Interviewer: The binder covers a mostly helical surface of the flagellar protein FliS, from an unclassified Planctomycetota organism, where hydrophobic patches lie among charged side chains.

The target sequence is: MSSKNPVAAYQETSLESAPPIKIVRLLYQSAIRRMEQARRLELPAQVAAFNEAIAKSDAIVTELRFSLDHSHSPDLCQRLEGLYLFVEERLGLAMGERNGEHLLPALTVMRTLLDAWEQVELQVGQAA

The starting minibinder, 76 residues long, is: QISYFDAFLALLDRLDGNPPGGLGEFLADRRDDDDDDDDRRRRRRRRRREAKREAGEKGLAAYLRRIARRFRAARR

Folding the sequences together gives this model.
Amino acid sequence: MSSKNPVAAYQETSLESAPPIKIVRLLYQSAIRRMEQARRLELPAQVAAFNEAIAKSDAIVTELRFSLDHSHSPDLCQRLEGLYLFVEERLGLAMGERNGEHLLPALTVMRTLLDAWEQVELQVGQAA
Amino acid sequence: QISYFDAFLALLDRLDGNPPGGLGEFLADRRDDDDDDDDRRRRRRRRRREAKREAGEKGLAAYLRRIARRFRAARR
């Protein structure tokens, strides 16, 4: 039962009103953190936690890809789609081969994209 | 003044210049490229500068809003 915690209710209301760019940044940070966590786990002893972290990161990346609308910015969407598909391939390889080294190139892609979104967030905040 | 859409694209271009392991091969399988062009070729993109920048910014903003909307719905 989710009892009414005033702090928890307040936090959820703040997320409901958060600017979209902040939500996207948090999603990227979560996906990156889970990939980093997966790389720190001992295999095979922690394979269940490894698979769970990868699956959660994969769900975020897939959602980011499925949110693309190619009708507005087809060139940008094609570039992002290719990058997201690469990351998804690496997540699948890491899980299937039980080898977190596959995640290193995916992390580079995601970190570069996060930096790009952070630059957007800074410029929008400065313009306001 | 450079729009945030153009700044975002410039950051993505860094991946093209220094792709992490396997990305270059992966993207090559998906494209039919041939550009060895220098910076003189990029000048042709300026003909659509303002209208393209404004459309790109609207598309990016719509993408961000769509992500946020789907994130909030998935929390149900």

What kind of evidence do we have?

Designer: All the structures and binding outcomes here come from computation, and none from measurement. Each mutant alters the incumbent, the best binder so far, and is compared with it.

Interviewer: Binder Phe5 rests on target Leu76, while binder Leu12 touches target Arg79 and hydrogen-bonds to it through its own backbone. Do F5I and L12R hurt binding?

Designer: No, predicted binding is essentially unchanged, and the incumbent stays. Ile5 only grazes target Leu76. Arg12 still touches target Arg79, but the hydrogen bond goes, as does binder Asp13's salt bridge to that arginine.

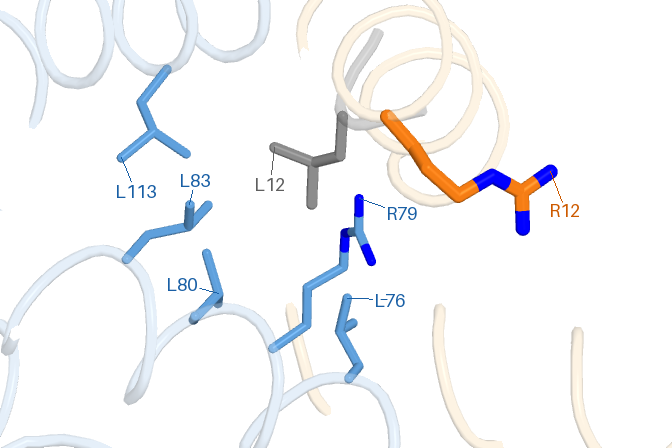
L12R near target Leu76, Arg79 and Leu83, with the old side chain gray, the new one orange and target residues blue. Each close-up shows one of several predicted models, with close polar atoms joined by dashes; a bond that most other predictions lack is treated as absent in the text.

Interviewer: Binder Phe8 lies against target Leu76, Ala116, Trp117 and Val120, and binder Leu11 against target Ala116 and Gln119. F8Y with L11Y would impair recognition. True?

Designer: True, predicted recognition is greatly impaired, with no reliable bound arrangement. A hydroxyl may be costly to bury in that hydrophobic patch, though either tyrosine could be responsible.

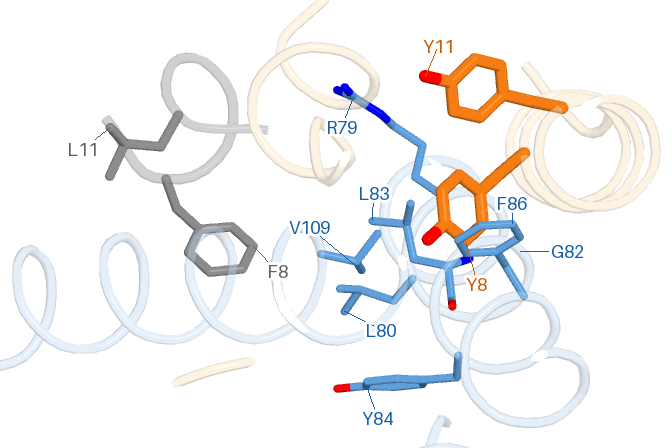
F8Y and L11Y laid onto the incumbent's pose, with target Arg79, Leu83 and Phe86.

Interviewer: At the same positions, would F8H and L11D tighten or loosen the grip?

Designer: Loosen it severely, the model says. The binder cannot be placed with confidence, but I suspect these polar groups give up water without finding partners on the target.

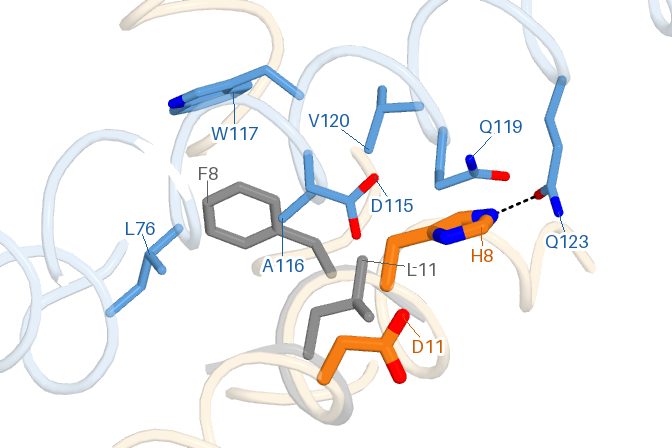
F8H and L11D with target Ala116, Trp117 and Gln119.

Interviewer: Gly22, in a binder loop, skims target Phe86 and Arg90, while binder Leu23 meets target Leu83 and Phe86. What is the impact of G22Y with L23F?

Designer: Computed binding strength decreases sharply, and the new contacts are uncertain. The rings may crowd the start of the second helix, or the loop may need glycine's backbone freedom.

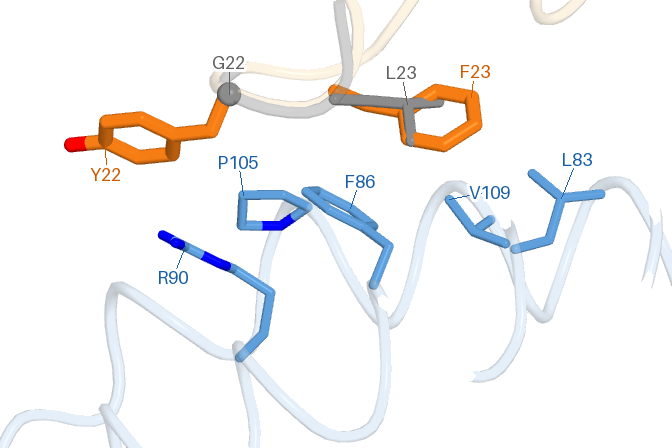
G22Y and L23F with target Leu83, Phe86 and Arg90.

Interviewer: In that loop, binder Pro20 sits on target Pro105 and Thr108. Does P20L with G22F hurt binding?

Designer: Yes, it hurts predicted binding badly, leaving no dependable pose. Proline restricts the backbone and glycine permits unusual turns, so replacing both plausibly reshapes the loop.

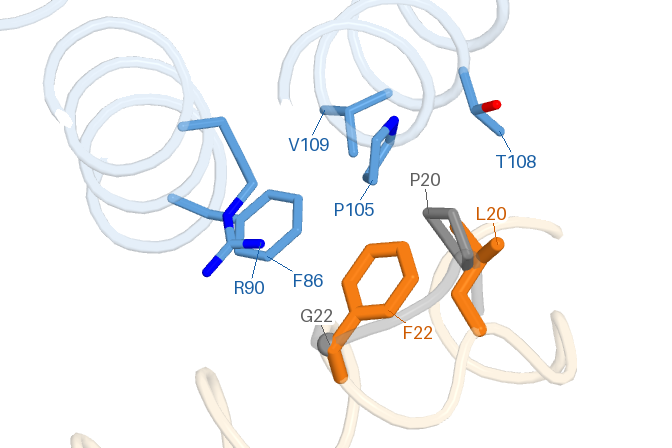
P20L and G22F with target Phe86, Pro105 and Thr108.

Interviewer: Binder Ala7, next to Phe8 in the first helix, brushes target Gln123. A7H with F8S would impair recognition. True?

Designer: True, recognition is expected to suffer. The placement is unresolved, but a small, polar serine probably covers the patch around target Trp117 poorly. Histidine's share is unknown.

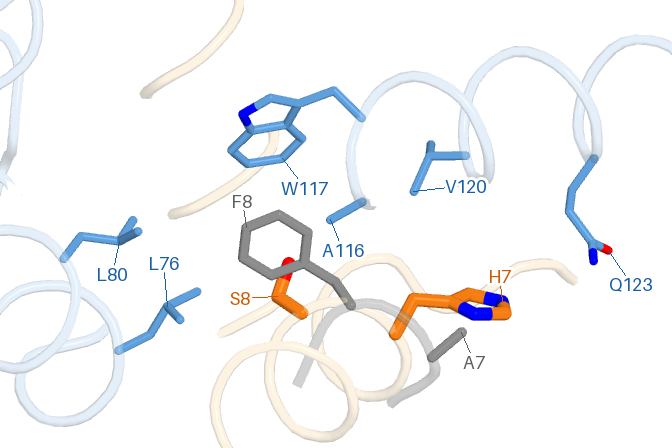
A7H and F8S with target Trp117, Val120 and Gln123.

Interviewer: Binder Leu15 contacts target Leu83 and Thr112, and binder Leu60, in the third helix, contacts target Leu76 and Trp117. Would L15N and L60I tighten or loosen the grip?

Designer: Loosen it greatly in the prediction, which offers no trustworthy pose. Asparagine may put an unsatisfied amide into a greasy contact, and isoleucine, branching nearer the backbone, may fit differently from leucine.

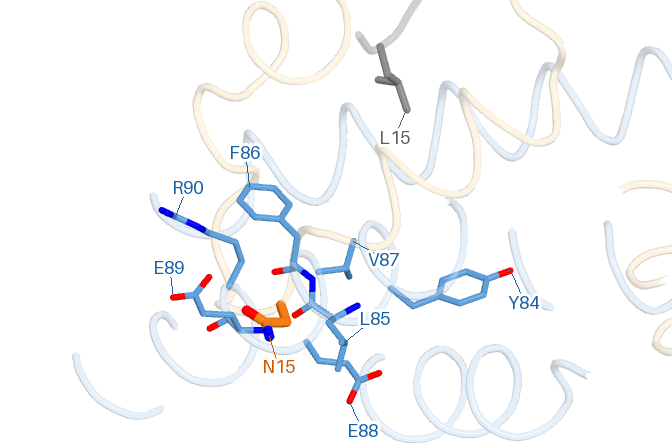
L15N laid onto the incumbent's pose, with target Tyr84, Phe86 and Arg90.

Interviewer: Binder Phe5 and Leu60 both touch target Leu76. How do F5Y and L60Y affect binding strength?

Designer: Predicted strength decreases. With no settled structure, I can only suggest that the added bulk and hydroxyls fit poorly around that leucine.

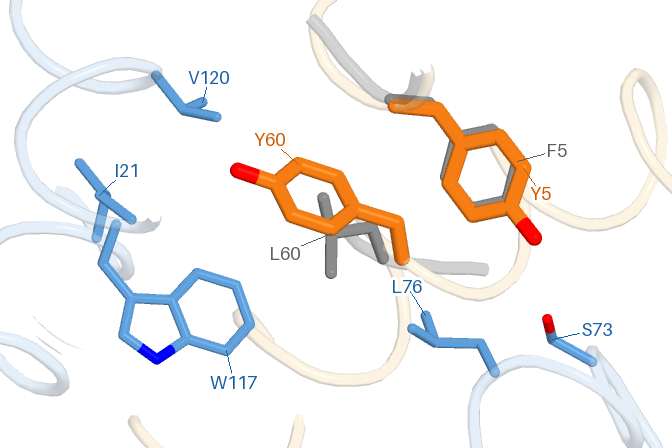
F5Y and L60Y with target Ser73, Leu76 and Trp117.

Interviewer: Binder Ile67 nestles against target Val24 and Leu64. Binder Arg70 forms a salt bridge with target Glu63 and a hydrogen bond with target Ser67. Do I67A and R70Y hurt binding?

Designer: Yes, modelled binding weakens and the pose becomes uncertain. Alanine offers less hydrophobic surface and tyrosine has no positive charge, so either loss could matter.

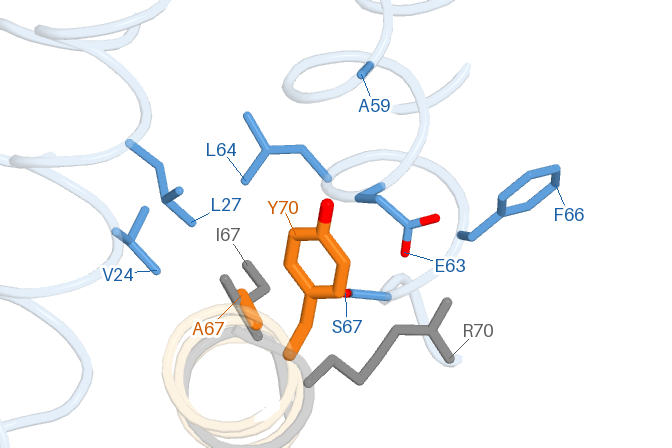
I67A and R70Y with target Val24, Glu63, Leu64 and Ser67.

Interviewer: F8D and L15F change the binder residues facing target Trp117 and Leu83, respectively. They would impair recognition. True?

Designer: True, and the predicted damage is large. No convincing complex emerges. Burying aspartate's charge is a likely penalty, and phenylalanine may overfill leucine's place.

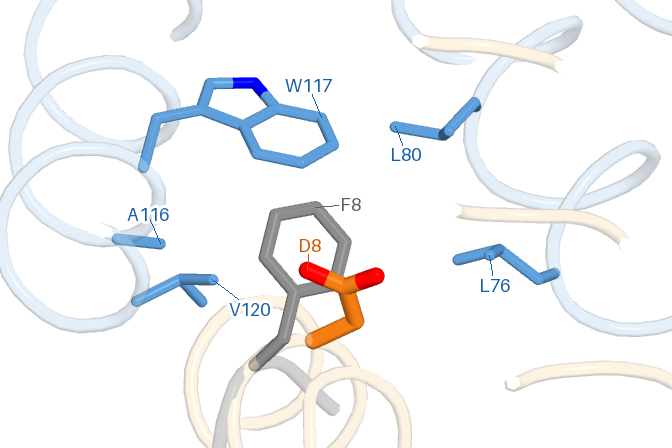
F8D with target Leu76, Leu80 and Trp117.

Interviewer: Binder Tyr63 lies against target Ser67, Leu68 and Trp117, and hydrogen-bonds to the target's Tyr84 and Leu64 backbone. Would Y63G, paired with F8D, tighten or loosen the grip?

Designer: Loosen it drastically, by the prediction, with no clear docking position. Glycine removes the ring and hydroxyl and tends to destabilize helices, perhaps compounding the cost of aspartate.

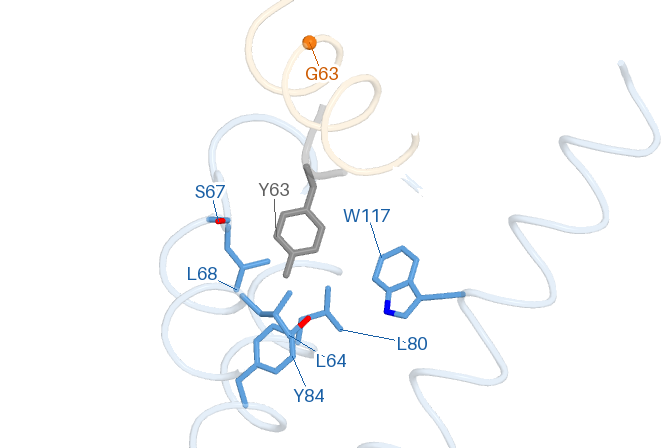
Y63G laid onto the incumbent's pose, with target Leu64, Tyr84 and Trp117.

Interviewer: Binder Phe26, in the second helix, covers target Leu85, Phe86 and Glu89. What is the impact of F26W together with F8Y?

Designer: Computed binding strength falls steeply, and the contacts cannot be trusted. Both mutants containing F8Y fare badly, which casts suspicion on its hydroxyl, although neither isolates it.

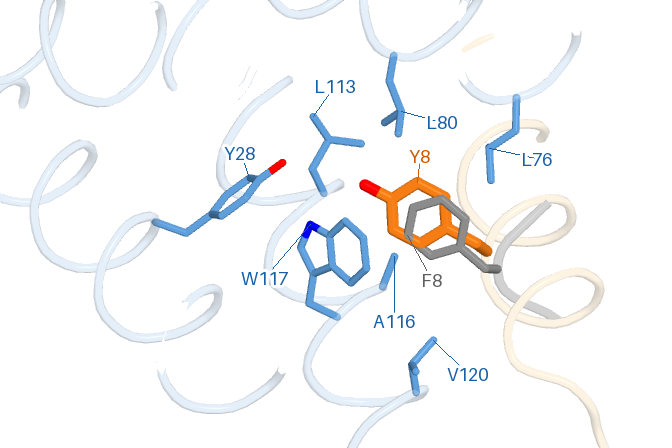
F8Y with target Leu76, Leu113 and Trp117.

Interviewer: Binder Ile2 just reaches target Gln123, and binder Tyr4 leans on target Val120 and Gln123. Do I2L and Y4W hurt binding?

Designer: No, they help predicted binding, and this mutant becomes the incumbent. Both new residues make backbone hydrogen bonds to target Gln123, and Trp4 keeps the tyrosine's packing partners. Binder Phe8 loses target Leu76 and Val120, so the first helix may settle differently around the larger ring.

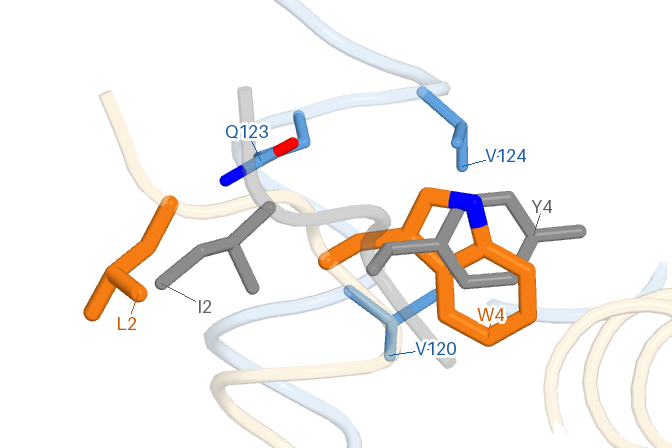
I2L and Y4W with target Val120, Gln123 and Val124.

Interviewer: Binder Lys52 forms a salt bridge with target Asp75, and binder Gly56 lightly touches target Ser73 and Leu76. K52Q with G56S would impair recognition. True?

Designer: Not true; modelled recognition stays about steady, and neither mutation is kept. Gln52 loses the salt bridge and Ser56 remains marginal. That charge pair probably contributes little, as is common where water competes.

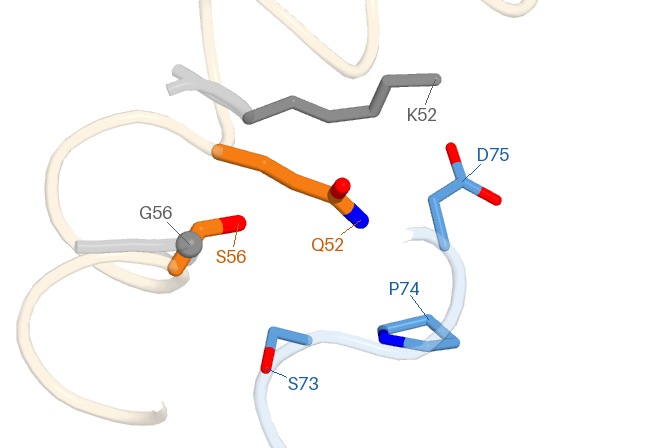
K52Q and G56S with target Ser73, Pro74 and Asp75.

Interviewer: Binder Leu11 now rests on target Asp115 and Ala116, while binder Gly21 skims target Phe86 and Pro105. Would L11S and G21D tighten or loosen the grip?

Designer: Tighten it, the model says, and both carry forward. Ser11 keeps contact with target Ala116, and Asp21 comes just within reach of target Arg90, though binder Tyr63 loses target Trp117. A smaller residue may let the helices sit closer, and aspartate may attract the arginine, but no salt bridge appears.

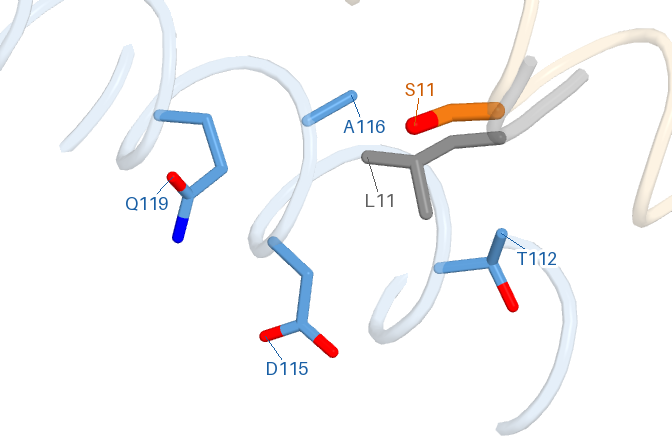
L11S with target Thr112, Asp115 and Ala116.

Interviewer: Binder Ala7 and Gly59 make only glancing contact with target Gln123 and Ser73, respectively. How do A7N and G59A affect binding strength?

Designer: Predicted strength increases, giving a new incumbent. Asn7 hydrogen-bonds to target Gln123, and Ala59 meets target His72. Elsewhere, binder Arg66 bonds to the backbone of target Ser67, and binder Arg76 pairs with target Glu16. Both mutations plausibly fill underused spots, and alanine may also steady its helix.

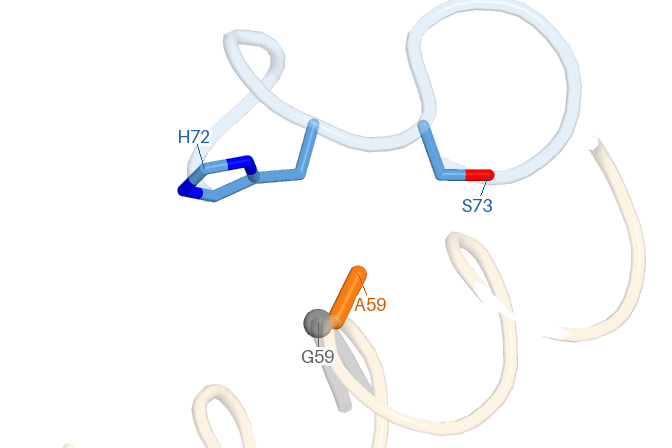
G59A with target His72 and Ser73.

Interviewer: Binder Gln1 hardly reaches target Gln123, while binder Tyr63 still hydrogen-bonds to target Leu64 and Tyr84. Do Q1H and Y63L hurt binding?

Designer: Yes, they hurt computed binding, so the incumbent stays. His1 has no lasting contact. Leu63 touches target Ser67, Leu68 and Trp117 but cannot make the tyrosine's hydrogen bonds, and binder Arg70 loses its bond to target Ser67. Contacts gained elsewhere apparently fail to compensate.

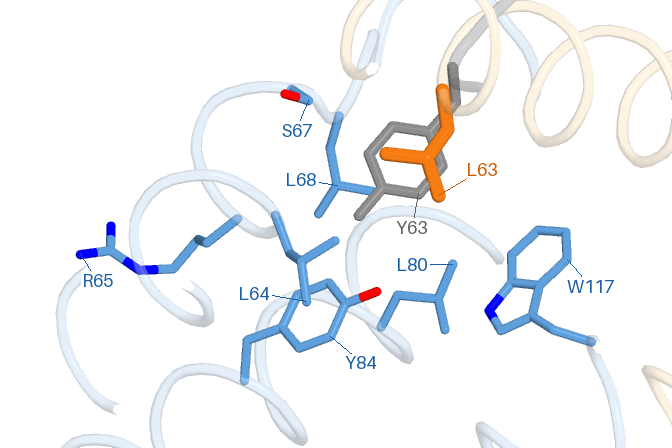
Y63L with target Leu64, Ser67, Tyr84 and Trp117.

Interviewer: In this incumbent, binder Ser11 grazes target Thr112 and Ala116, and binder Gly22 grazes target Phe86 and Arg90. S11L with G22Y would impair recognition. True?

Designer: True, predicted recognition is severely impaired. Leu11 settles on target Ala116, but Tyr22 finds no stable partner. Binder Pro20 leaves target Pro105 and Thr108, and binder Leu23 leaves target Phe86. Earlier incumbents tolerate Leu11, so loop distortion by tyrosine seems the likelier main cause.

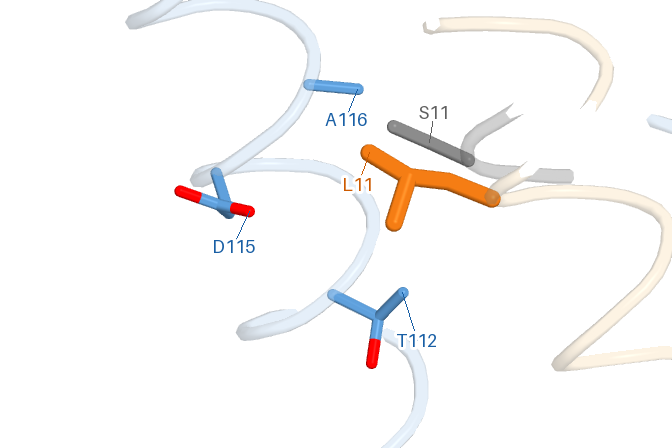
S11L with target Thr112, Asp115 and Ala116.

Interviewer: Binder Phe8 now contacts target Leu80, Ala116 and Trp117, and the binder's own Leu64 contacts target Ile21, Val24 and Trp117. Would F8V and L64A tighten or loosen the grip?

Designer: Tighten it, according to the prediction, and both are kept. Val8 retains target Trp117, while Ala64 touches target Pro20. Binder Trp4 now reaches target Ile21 and Trp117, and binder Asn7 reaches target Ala116, although binder Arg66 loses its backbone bond to the target. Shrinking both side chains may make room for Trp4, while valine keeps position 8 nonpolar. Neither mutation can be credited alone.

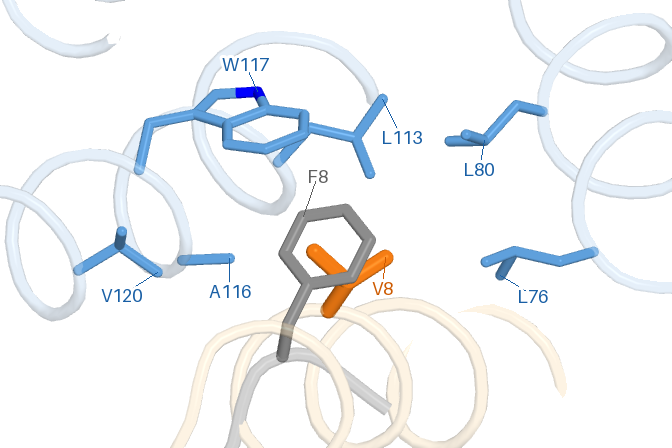
F8V with target Leu80, Ala116 and Trp117.

Interviewer: Which design is best overall?

Designer: That one, with a confidently modelled interface and far better predicted binding than the start. It carries I2L, Y4W, A7N, F8V, L11S, G21D, G59A and L64A.

Its sequence is: QLSWFDNVLASLDRLDGNPPDGLGEFLADRRDDDDDDDDRRRRRRRRRREAKREAGEKALAAYARRIARRFRAARR

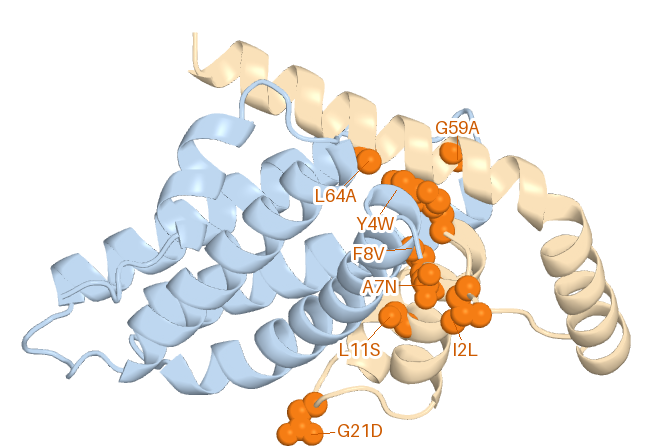
The final complex, with the target pale blue, the binder pale orange and side chains that differ from the start as orange spheres.

Interviewer: What does this target want from a binder?

Designer: The predictions favor hydrophobic side chains whose sizes complement one another around target Trp117: a large Trp4 on the binder, with smaller Val8 and Ala64. Compact polar residues suit the neighboring surface, where binder Asn7 hydrogen-bonds to target Gln123 and binder Ser11 to the backbone of target Thr112.

They also favor keeping the binder's Pro20 and Gly22 in the loop, and its nonpolar Leu15, Leu23 and Phe26 over the patch around target Leu83 and Phe86. On the binder's third helix, Leu60 and Ile67 supply hydrophobic packing, Tyr63 combines a ring with hydrogen bonds, and Arg70 matches the charge of target Glu63.

The predictions argue against polar or charged groups at binder position 8, aromatic rings at 22, and removing the tyrosine at 63. Since all the mutations come in pairs, these preferences for single positions remain inferences.